Substitutions in an antibody Fv modelled against a PemK/MazF family toxin

The site on this target, a type II toxin-antitoxin system PemK/MazF family toxin from the PVC group, posed a problem of mixed chemistry. Acidic and basic side chains lay among small hydrophobic patches, on both strands and loops. A binder had to cover the nonpolar surface while meeting charges of either sign. All structures and effects described here were computed, so each outcome reflects a model's assessment of the interface and not a laboratory measurement.

Target sequence: MPRANPGEVWIVDLGLAAKVRPCLILGDYPKDDELALVIIVPHTTAVRNNRWEVSIPKTFLKTGVFHLQQLQAVPVVRLQRRIGELTEEELRLVRSKLSELLHLAPPAT

Starting Fv: VH: EVQLVESGGGLVQPGGSLRLSCAASEFTISDYYVSWVRQAPGKGLEWVSVIKTKGDSDYADSVKGRFTISRDNSKNTLYLQMNSLRAEDTGVYYCAREQLASFAYWGQGTLVTVSS VL: DIQMTQSPSSLSASVGDRVTITCQASQDVSTFVNWYQQKPGKAPKLLIFDADDLNTGVPSRFSASGSGTDFTFTISSLQPEDIATYYCHQAFSQTQTFGQGTRLEIK

The predicted pose of the binder on its target:
């Protein structure tokens, strides 16, 4: 399986009730001495219009949002197929909102 | 309107080579995943290869090591270099633009015949 | 590779009939299934994507449903221009695959 890199969007099997979704890769692909997990945020068409939903229109995504409250680790074997990537600017937007959600220091300018 | 026009098909003997072209218009080819899909006479559709937005590629097992997908962004054109051709490679070759995990736009196809 | 098995392989129906074609995936592919129409000598045309979404400009008599492994494609009232071969397609995995096709004819 090719490695997944931050900023890429992959089809991911999120397990039983969570279904399969396009997910943004946010963390580094694990090294051999790390847990075989990757950090992701799912994309959903079920828009609720809350502050933790980030809309990034892409030709490979249906109209919808990245749902930041669903930030999670998934086993790397759940990654199915890369379908595109965000631009650097789009990824910075997502990371900025995640820093806010998690009460982290603002990203360096 | 979005258009894809294939060319370069023809008759070739087994073991020979051909290079197919797919000229894109009304969109930038490097902004989309673009695939080759083939169809043997009287048979179904078979995905062959894809070139992705970053320029990396994937291949069906049946063509790995023999076929190479590439593009020339200055000409807005996709290519399929086919080497070591076999009779089972005979068919119509389509290029298709991927959008929402589906092939929404197709060219007209170009016929490749591999025969002694 | 994920196998896509269509049923039936061929079908004859009368104008106005309801037509149903099924597709079974060899493993769970969620909603990443598309349906194409291909007329003789022409390229395939996308009718339905993501299991049940109608592509732009496609008549409403075409519909589909399914998730996981079992998918259904329906023409609610067959028209003469619907004579074609129909294909399902999974875009879940990197090695994408098509069903073997269903040839539809008018009685």
């Amino acid at each position: 399986m090719p490695r997944a890199n931050p900023g890429e969007v992959w089809i991911v099997d999120l397990g039983l009730a969570a279904k399969v979704r396009p997910c943004l890769i946010l963390g580094d692909y694990p090294k051999d001495d790390e847990l075989a997990l990757v950090i992701i945020v799912p994309h959903t068409t079920a828009v609720r219009n809350n502050r933790w939903e980030v809309s990034i229109p892409k030709t490979f995504l249906k109209t919808g949002v990245f749902h930041l409250q669903q930030l999670q680790a998934v086993p790397v074997v759940r990654l199915q197929r890369r379908i595109g990537e965000l631009t650097e600017e789009e990824l910075r937007l997502v990371r900025s909102k995640l820093s806010e959600l998690l009460h982290l220091a603002p990203p360096a300018t | 309107e979005v258009q894809l026009v294939e060319s370069g098909g023809g008759l070739v003997q087994p073991g020979g080579s051909l290079r197919l072209s797919c000229a894109a218009s009304e969109f930038t080819i490097s902004d989309y995943y673009v695939s080759w899909v083939r169809q043997a006479p009287g048979k179904g559709l078979e995905w062959v290869s894809v070139i992705k937005t970053k320029g990396d590629s994937d291949y069906a097992d049946s063509v790995k090591g023999r076929f190479t997908i590439s593009r020339d962004n200055s000409k807005n054109t996709l290519y399929l270099q086919m080497n070591s051709l076999r009779a089972e490679d005979t068919g119509v070759y389509y290029c298709a633009r991927e959008q929402l995990a589906s092939f929404a736009y197709w060219g007209q196809g170009t016929l490749v015949t591999v025969s002694s | 590779d994920i196998q896509m098995t269509q049923s039936p392989s061929s079908l004859s129906a009368s104008v106005g009939d309801r037509v149903t074609i099924t597709c079974q995936a060899s493993q769970d592919v969620s909603t990443f299934v598309n349906w194409y129409q291909q007329k003789p000598g022409k390229a395939p045309k996308l009718l339905i994507f993501d299991a049940d979404d109608l592509n732009t400009g496609v008549p409403s008599r075409f519909s589909a449903s399914g998730s996981g492994t079992d998918f259904t494609f329906t023409i609610s009232s067959l028209q003469p221009e619907d004579i074609a071969t129909y294909y399902c397609h999974q875009a879940f995995s990197q090695t994408q695959t098509f069903g073997q096709g269903t040839r539809l004819e008018i009685k």

Residues are numbered sequentially along each chain, without an antibody numbering scheme. Binder residues are labelled heavy or light, and the others belong to the target.

In the starting model, heavy CDR-H1 and CDR-H2 lay against the target strand from R82 to E85 and reached E8, while heavy L100 rested on the loop from T59 to K62. Heavy E98 paired with target R81. The light chain covered target I11, V20 and Q80 and presented acidic side chains to K62. Each candidate was compared with its parent, the best design up to that point.

1. Heavy T53R, in CDR-H2, made the Fv less likely to bind, by the model. The threonine had hydrogen-bonded to target E85. Arginine packed against E85 and formed a salt bridge with it, but also brought its positive charge close to target K58, and neighbouring heavy K54 lost its salt bridge with E8. The repulsion and the lost pairing probably outweighed the new bridge, and threonine was kept.

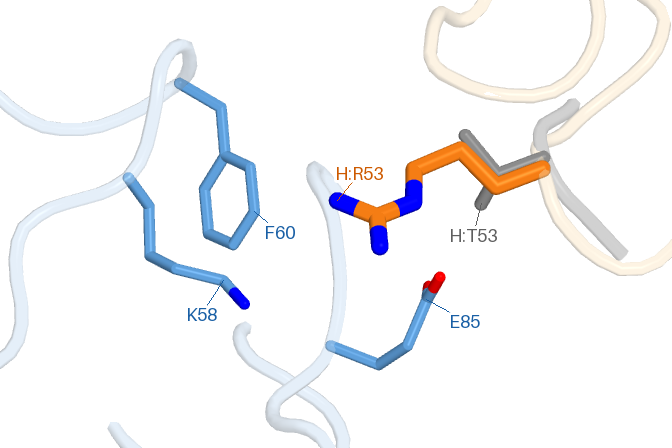
Heavy T53R beside target K58, F60 and E85, with the old side chain in gray, the new one in orange and target residues in blue. Here and below, any dashes link polar atoms that lie close in one sampled model; some don't hold up in repeat predictions, and the text doesn't count them.

2. Light S30Y, in CDR-L1, had a negative predicted effect. Tyrosine packed on target V20, as serine had, and added a hydrogen bond to D13. However, light F92 lost its contact with V20, and the backbone of light A91 no longer hydrogen-bonded to target R81. The larger side chain may have unsettled CDR-L3, and it was not carried forward.

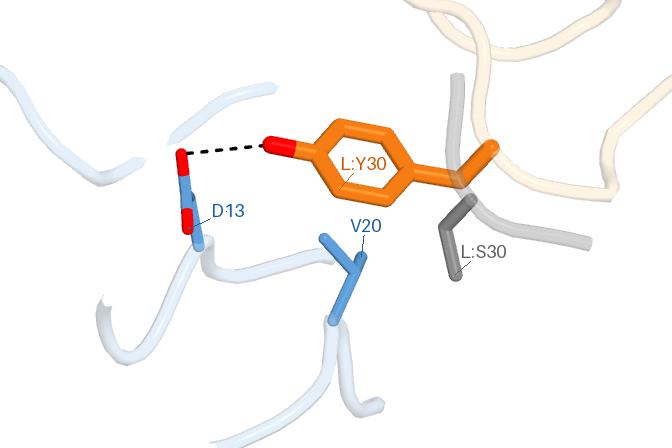
Light S30Y with target D13 and V20.

3. Heavy L100F, in CDR-H3, was predicted to be damaging. Leucine had packed on target F60, L61 and K62, with a backbone-to-backbone hydrogen bond to T59. Phenylalanine packed on T59, L61 and K62 but lost both that bond and the F60 contact. A flat, rigid ring apparently fitted this loop less well than the branched leucine, which was retained.

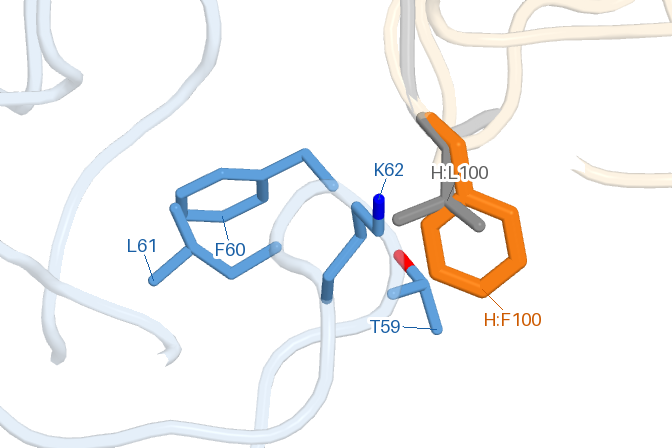
Heavy L100F against the target loop of T59, F60, L61 and K62.

4. Heavy Y33F, in CDR-H1, was predicted to be advantageous and became the parent. Tyrosine had packed on target I83 and G84 and hydrogen-bonded to R82 and the G84 backbone. Phenylalanine gave up those bonds and packed along R82, I83 and G84. Heavy K52, previously a like charge close to R82, now packed against it instead. A partly buried hydroxyl must repay the cost of shedding water, and this one may have contributed less than the closer nonpolar fit that replaced it.

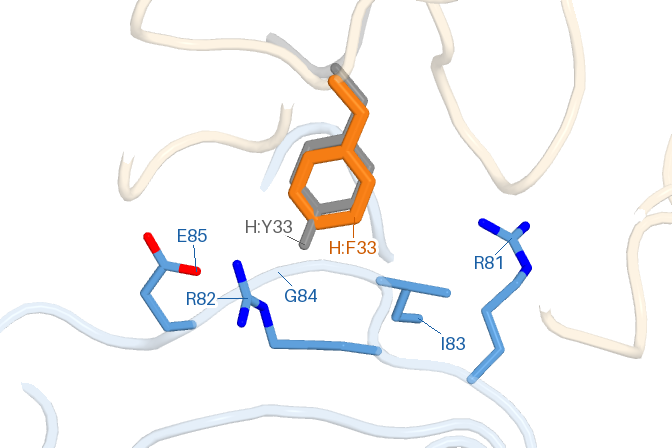
Heavy Y33F along the target strand from R81 to E85.

5. Heavy Y32F, also in CDR-H1, was predicted to be tolerated, with no clear gain or loss. In the parent, tyrosine only grazed target T59, whereas phenylalanine packed on it. Neither the hydroxyl nor the firmer contact seemed to matter much at this position, and the parent was unchanged.

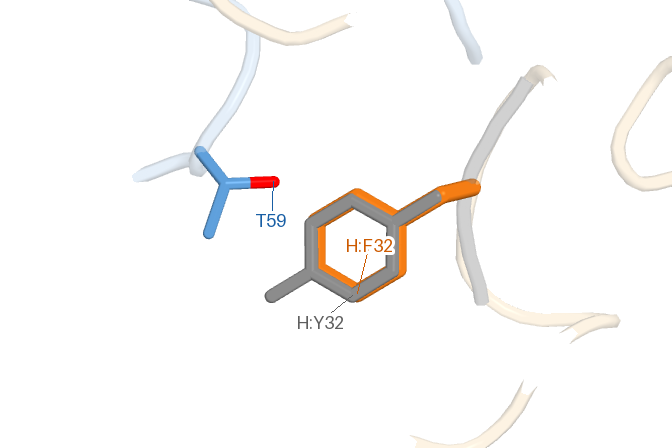
Heavy Y32F next to target T59.

6. Light F92Y, in CDR-L3, gave a candidate more likely to bind, by the model, and was carried forward. Both rings packed on target I11, V20 and Q80, and the added hydroxyl made no identified hydrogen bond. Tyrosine is chemically suited to a patch that mixes aliphatic and polar groups, but the contacts did not explain the gain.

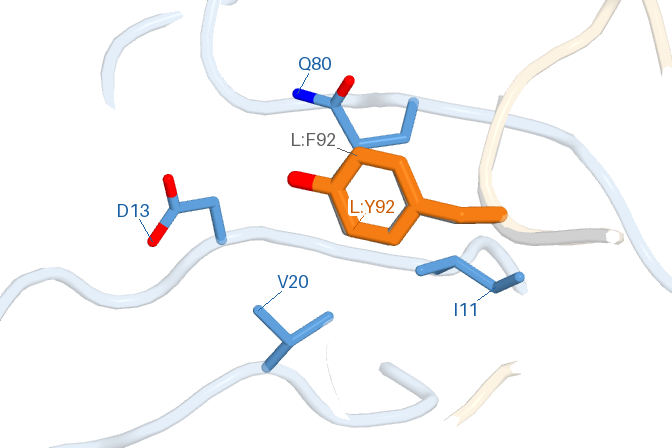
Light F92Y with target I11, D13, V20 and Q80.

7. For light S93V, the next position in CDR-L3, the predicted effect was positive. Serine had made only marginal contact with target R81, and valine made similarly faint contact with Q80 and R81. So little direct contact hardly accounted for the result, although a β-branched side chain restricts backbone motion and might have steadied the loop. This candidate became the parent, now carrying heavy Y33F, light F92Y and light S93V.

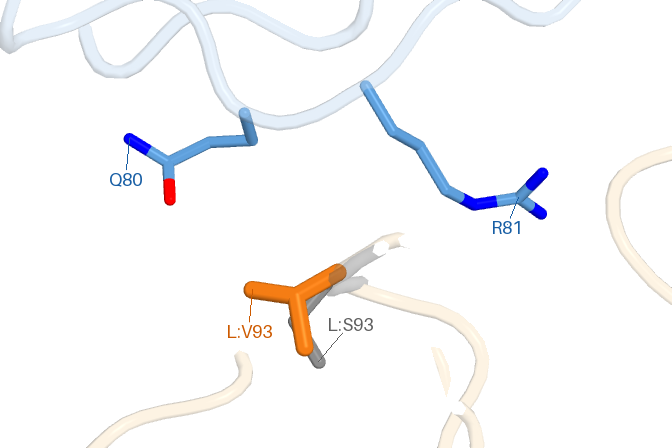
Light S93V near target Q80 and R81.

8. Light D50E, in CDR-L2, left the predicted likelihood of binding about the same. Glutamate packed on target K62 and formed a salt bridge with it, just as aspartate had. The flexible lysine could presumably accommodate an acid of either length. Aspartate stayed in the parent.

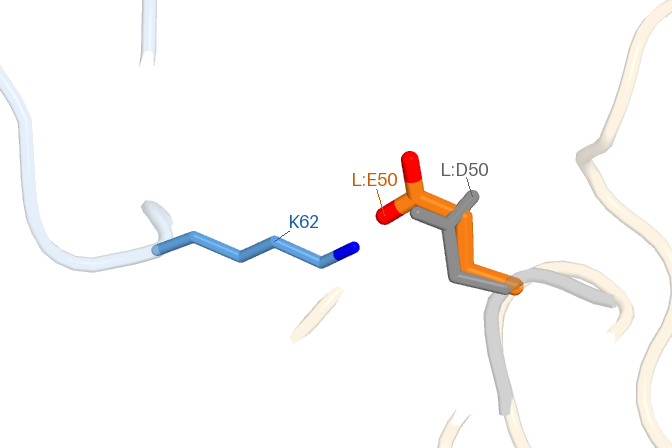
Light D50E facing target K62.

9. Heavy F33S was predicted to be severely damaging. The phenylalanine ring had covered target R82, I83 and G84, whereas serine held no stable contact with the target. Light Q94 gained packing on R81, which did not compensate. Glycine leaves a strand's backbone exposed for a flat ring to lie on, and serine was probably too short to reach that surface. Phenylalanine was retained.

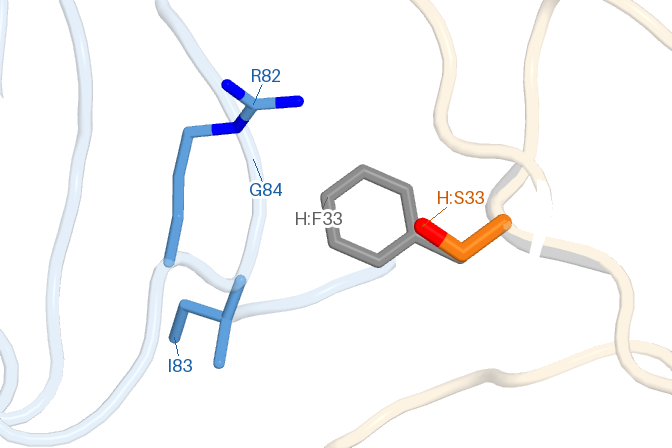
Heavy F33S with target R82, I83 and G84.

10. Light F49L, a framework substitution just before CDR-L2, had an essentially neutral predicted effect. Phenylalanine had only brushed target K62, and leucine made no persistent target contact. The lost contact appeared to have contributed little, and the parent stood.

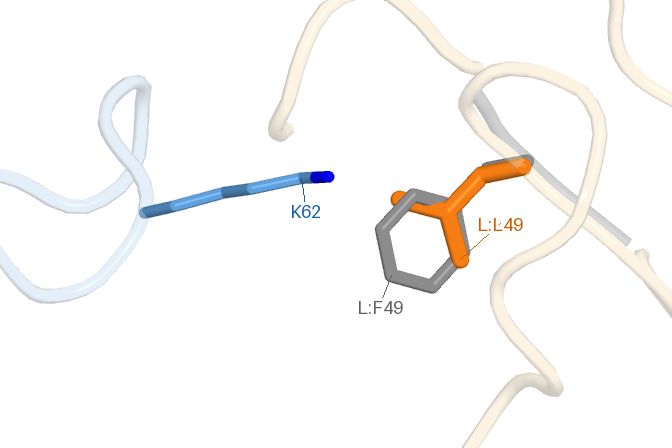
Light F49L near target K62.

11. With light S30W, the Fv was less likely to bind, by the model. Tryptophan packed on target V20 as serine had, gaining no new partner despite its size, and the contacts showed no specific cause for the decline. Together with light S30Y, the result suggested that a large aromatic side chain was poorly accommodated here. Serine was kept.

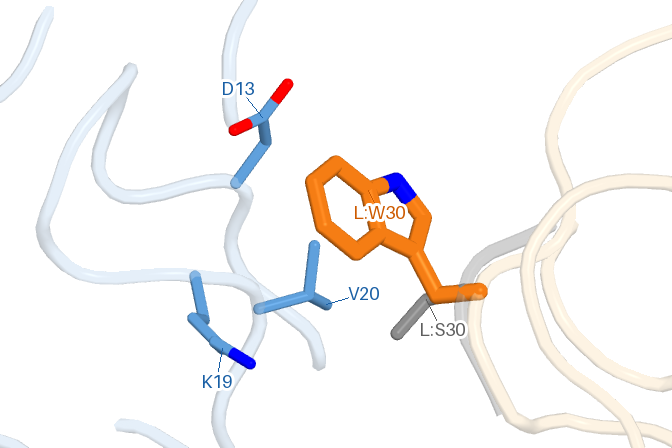
Light S30W with target D13, K19 and V20.

12. The predicted effect of light Y92R was negative. Arginine kept the packing on target V20 and Q80, added a hydrogen bond to Q80, and packed against D13 in a salt bridge. It lost the contact with I11 that both phenylalanine and tyrosine had made. Covering this hydrophobic residue with a ring was apparently worth more than the added polar interactions, so tyrosine remained.

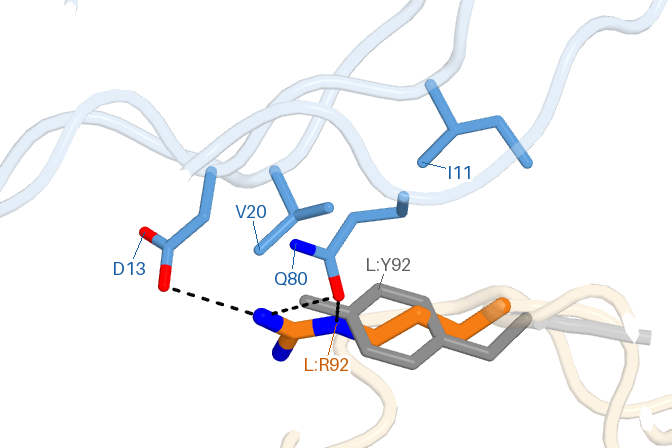
Light Y92R with target I11, D13, V20 and Q80.

13. Heavy F33T made the candidate far less likely to bind, by the model, and was not adopted. The packing on target R82, I83 and G84 disappeared without a stable replacement, and heavy K54 also stopped packing on E8. Threonine's extra methyl group did not supply what serine had lacked. The variants at this position together pointed to the ring as the important feature.

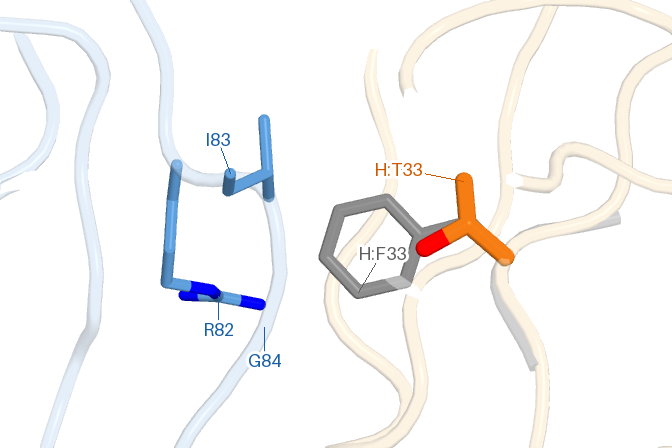
Heavy F33T with target R82, I83 and G84.

14. Heavy K54H, in CDR-H2, was predicted to be damaging. Lysine had packed on target E8 and E85 and formed a salt bridge with E8. Histidine packed on E85 and hydrogen-bonded to it but no longer engaged E8. Being shorter and mostly uncharged at neutral pH, it was probably a poorer partner for these glutamates. The same salt bridge had been lost with heavy T53R, and lysine was retained.

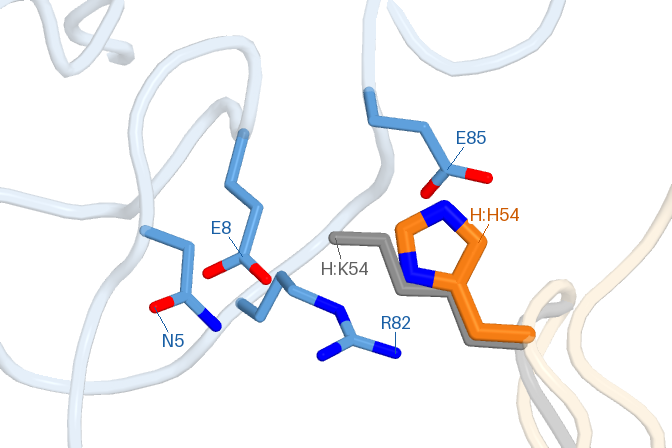
Heavy K54H among target N5, E8, R82 and E85.

15. Heavy E98W, in CDR-H3, had a strongly negative predicted effect. Glutamate had formed a salt bridge with target R81. With tryptophan, the model could not place the Fv on the target with confidence, so no new contacts could be assigned. Loss of the charge, the bulk of the indole, or both may have been responsible. The parent kept its glutamate.

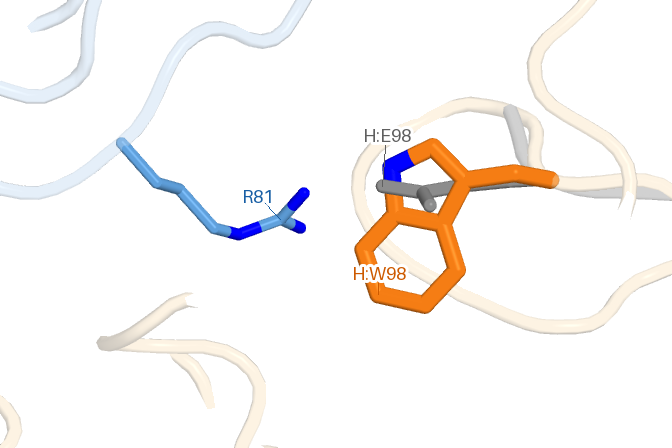
Heavy E98W and target R81, with the variant superimposed on the parent's pose.

16. Light F49Y was predicted to be tolerated but offered no advantage. Tyrosine, like phenylalanine, made only glancing contact with target K62. As with leucine, the result suggested that this framework position lay too far toward the edge of the interface to matter much. The parent was unchanged.

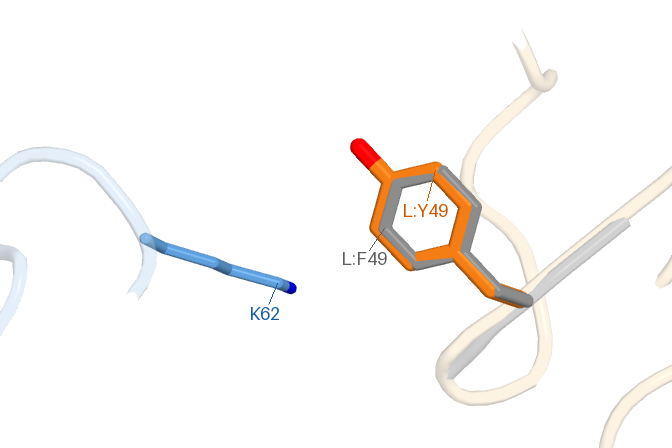
Light F49Y near target K62.

17. Light D50Y lowered the modelled likelihood of binding and was set aside. Tyrosine still packed on target K62 but could not form the salt bridge that aspartate had. Since glutamate had kept that bridge and been tolerated, the negative charge seemed to matter more than the exact length of the side chain.

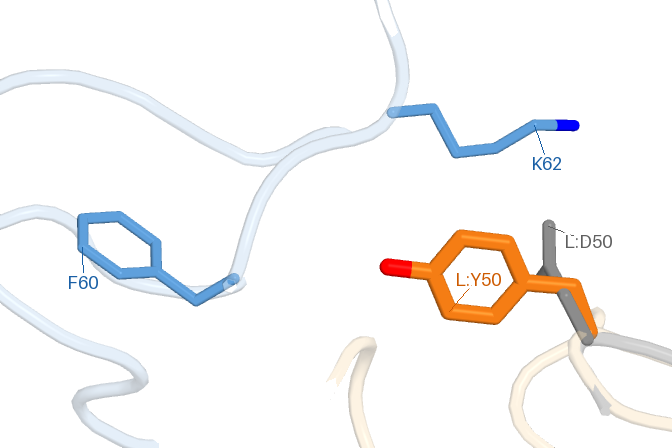
Light D50Y with target F60 and K62.

18. Heavy L100E was predicted to be damaging, and leucine was kept. In this parent, leucine packed on target F60, L61 and K62. Glutamate retained the L61 and K62 contacts and made a backbone-to-backbone hydrogen bond with T59, but it lost F60 and formed no salt bridge with K62. Phenylalanine had also lost F60, which suggested that leucine's nonpolar fit against that residue was important.

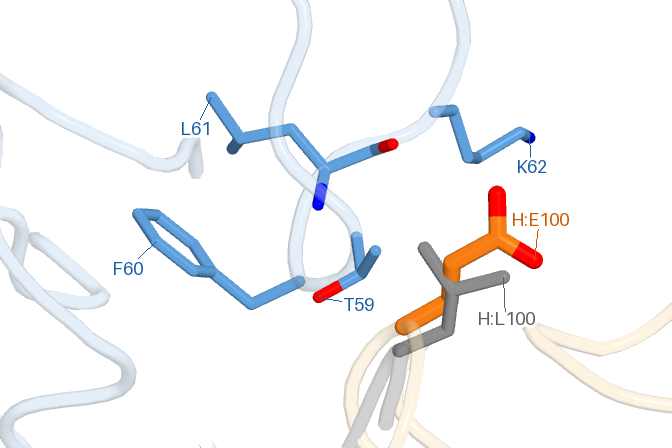
Heavy L100E against target T59, F60, L61 and K62.

The best design overall was candidate 7, which combined heavy Y33F, light F92Y and light S93V. It was far more likely to bind than the starting Fv, by the model, and its interface was predicted with confidence.

Final Fv: VH: EVQLVESGGGLVQPGGSLRLSCAASEFTISDYFVSWVRQAPGKGLEWVSVIKTKGDSDYADSVKGRFTISRDNSKNTLYLQMNSLRAEDTGVYYCAREQLASFAYWGQGTLVTVSS VL: DIQMTQSPSSLSASVGDRVTITCQASQDVSTFVNWYQQKPGKAPKLLIFDADDLNTGVPSRFSASGSGTDFTFTISSLQPEDIATYYCHQAYVQTQTFGQGTRLEIK

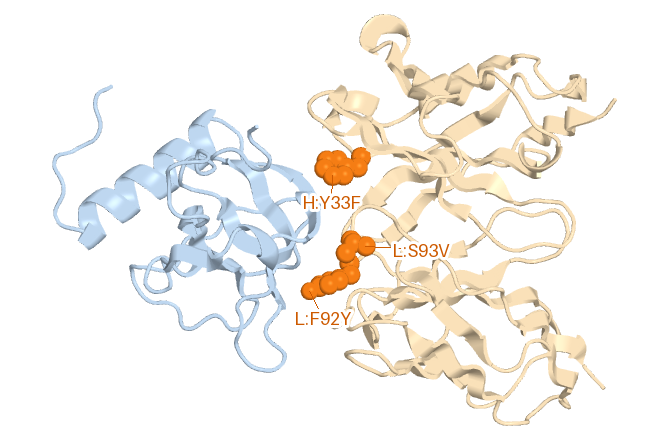
The final complex, with the target in pale blue, the binder in pale orange and the side chains that differ from the start as orange spheres.

For this target, the predictions favored nonpolar cover on the hydrophobic patches, with complementary charges around them. Heavy position 33 called for an aromatic ring over target R82, I83 and G84, preferably phenylalanine. Light position 92 called for a ring over I11, V20 and Q80, preferably tyrosine, and heavy position 100 for leucine against F60, L61 and K62. Valine was preferred to serine at light position 93, for reasons that remained unclear.

Among the polar positions, the model favored heavy E98 opposite target R81, heavy K54 opposite E8, heavy T53 beside E85, and either acid at light position 50 opposite K62. The salt bridges from heavy D56 to R82 and light D53 to K62 persisted but were not tested, nor was the packing of light F32 on I11 and V20. Heavy position 32 and light position 49 tolerated the conservative substitutions tried.

The predictions argued most strongly against small side chains at heavy position 33 and tryptophan in place of heavy E98. They also disfavored large rings at light position 30, the loss of existing charge pairs, and new polar interactions that came at the expense of established packing or placed like charges together.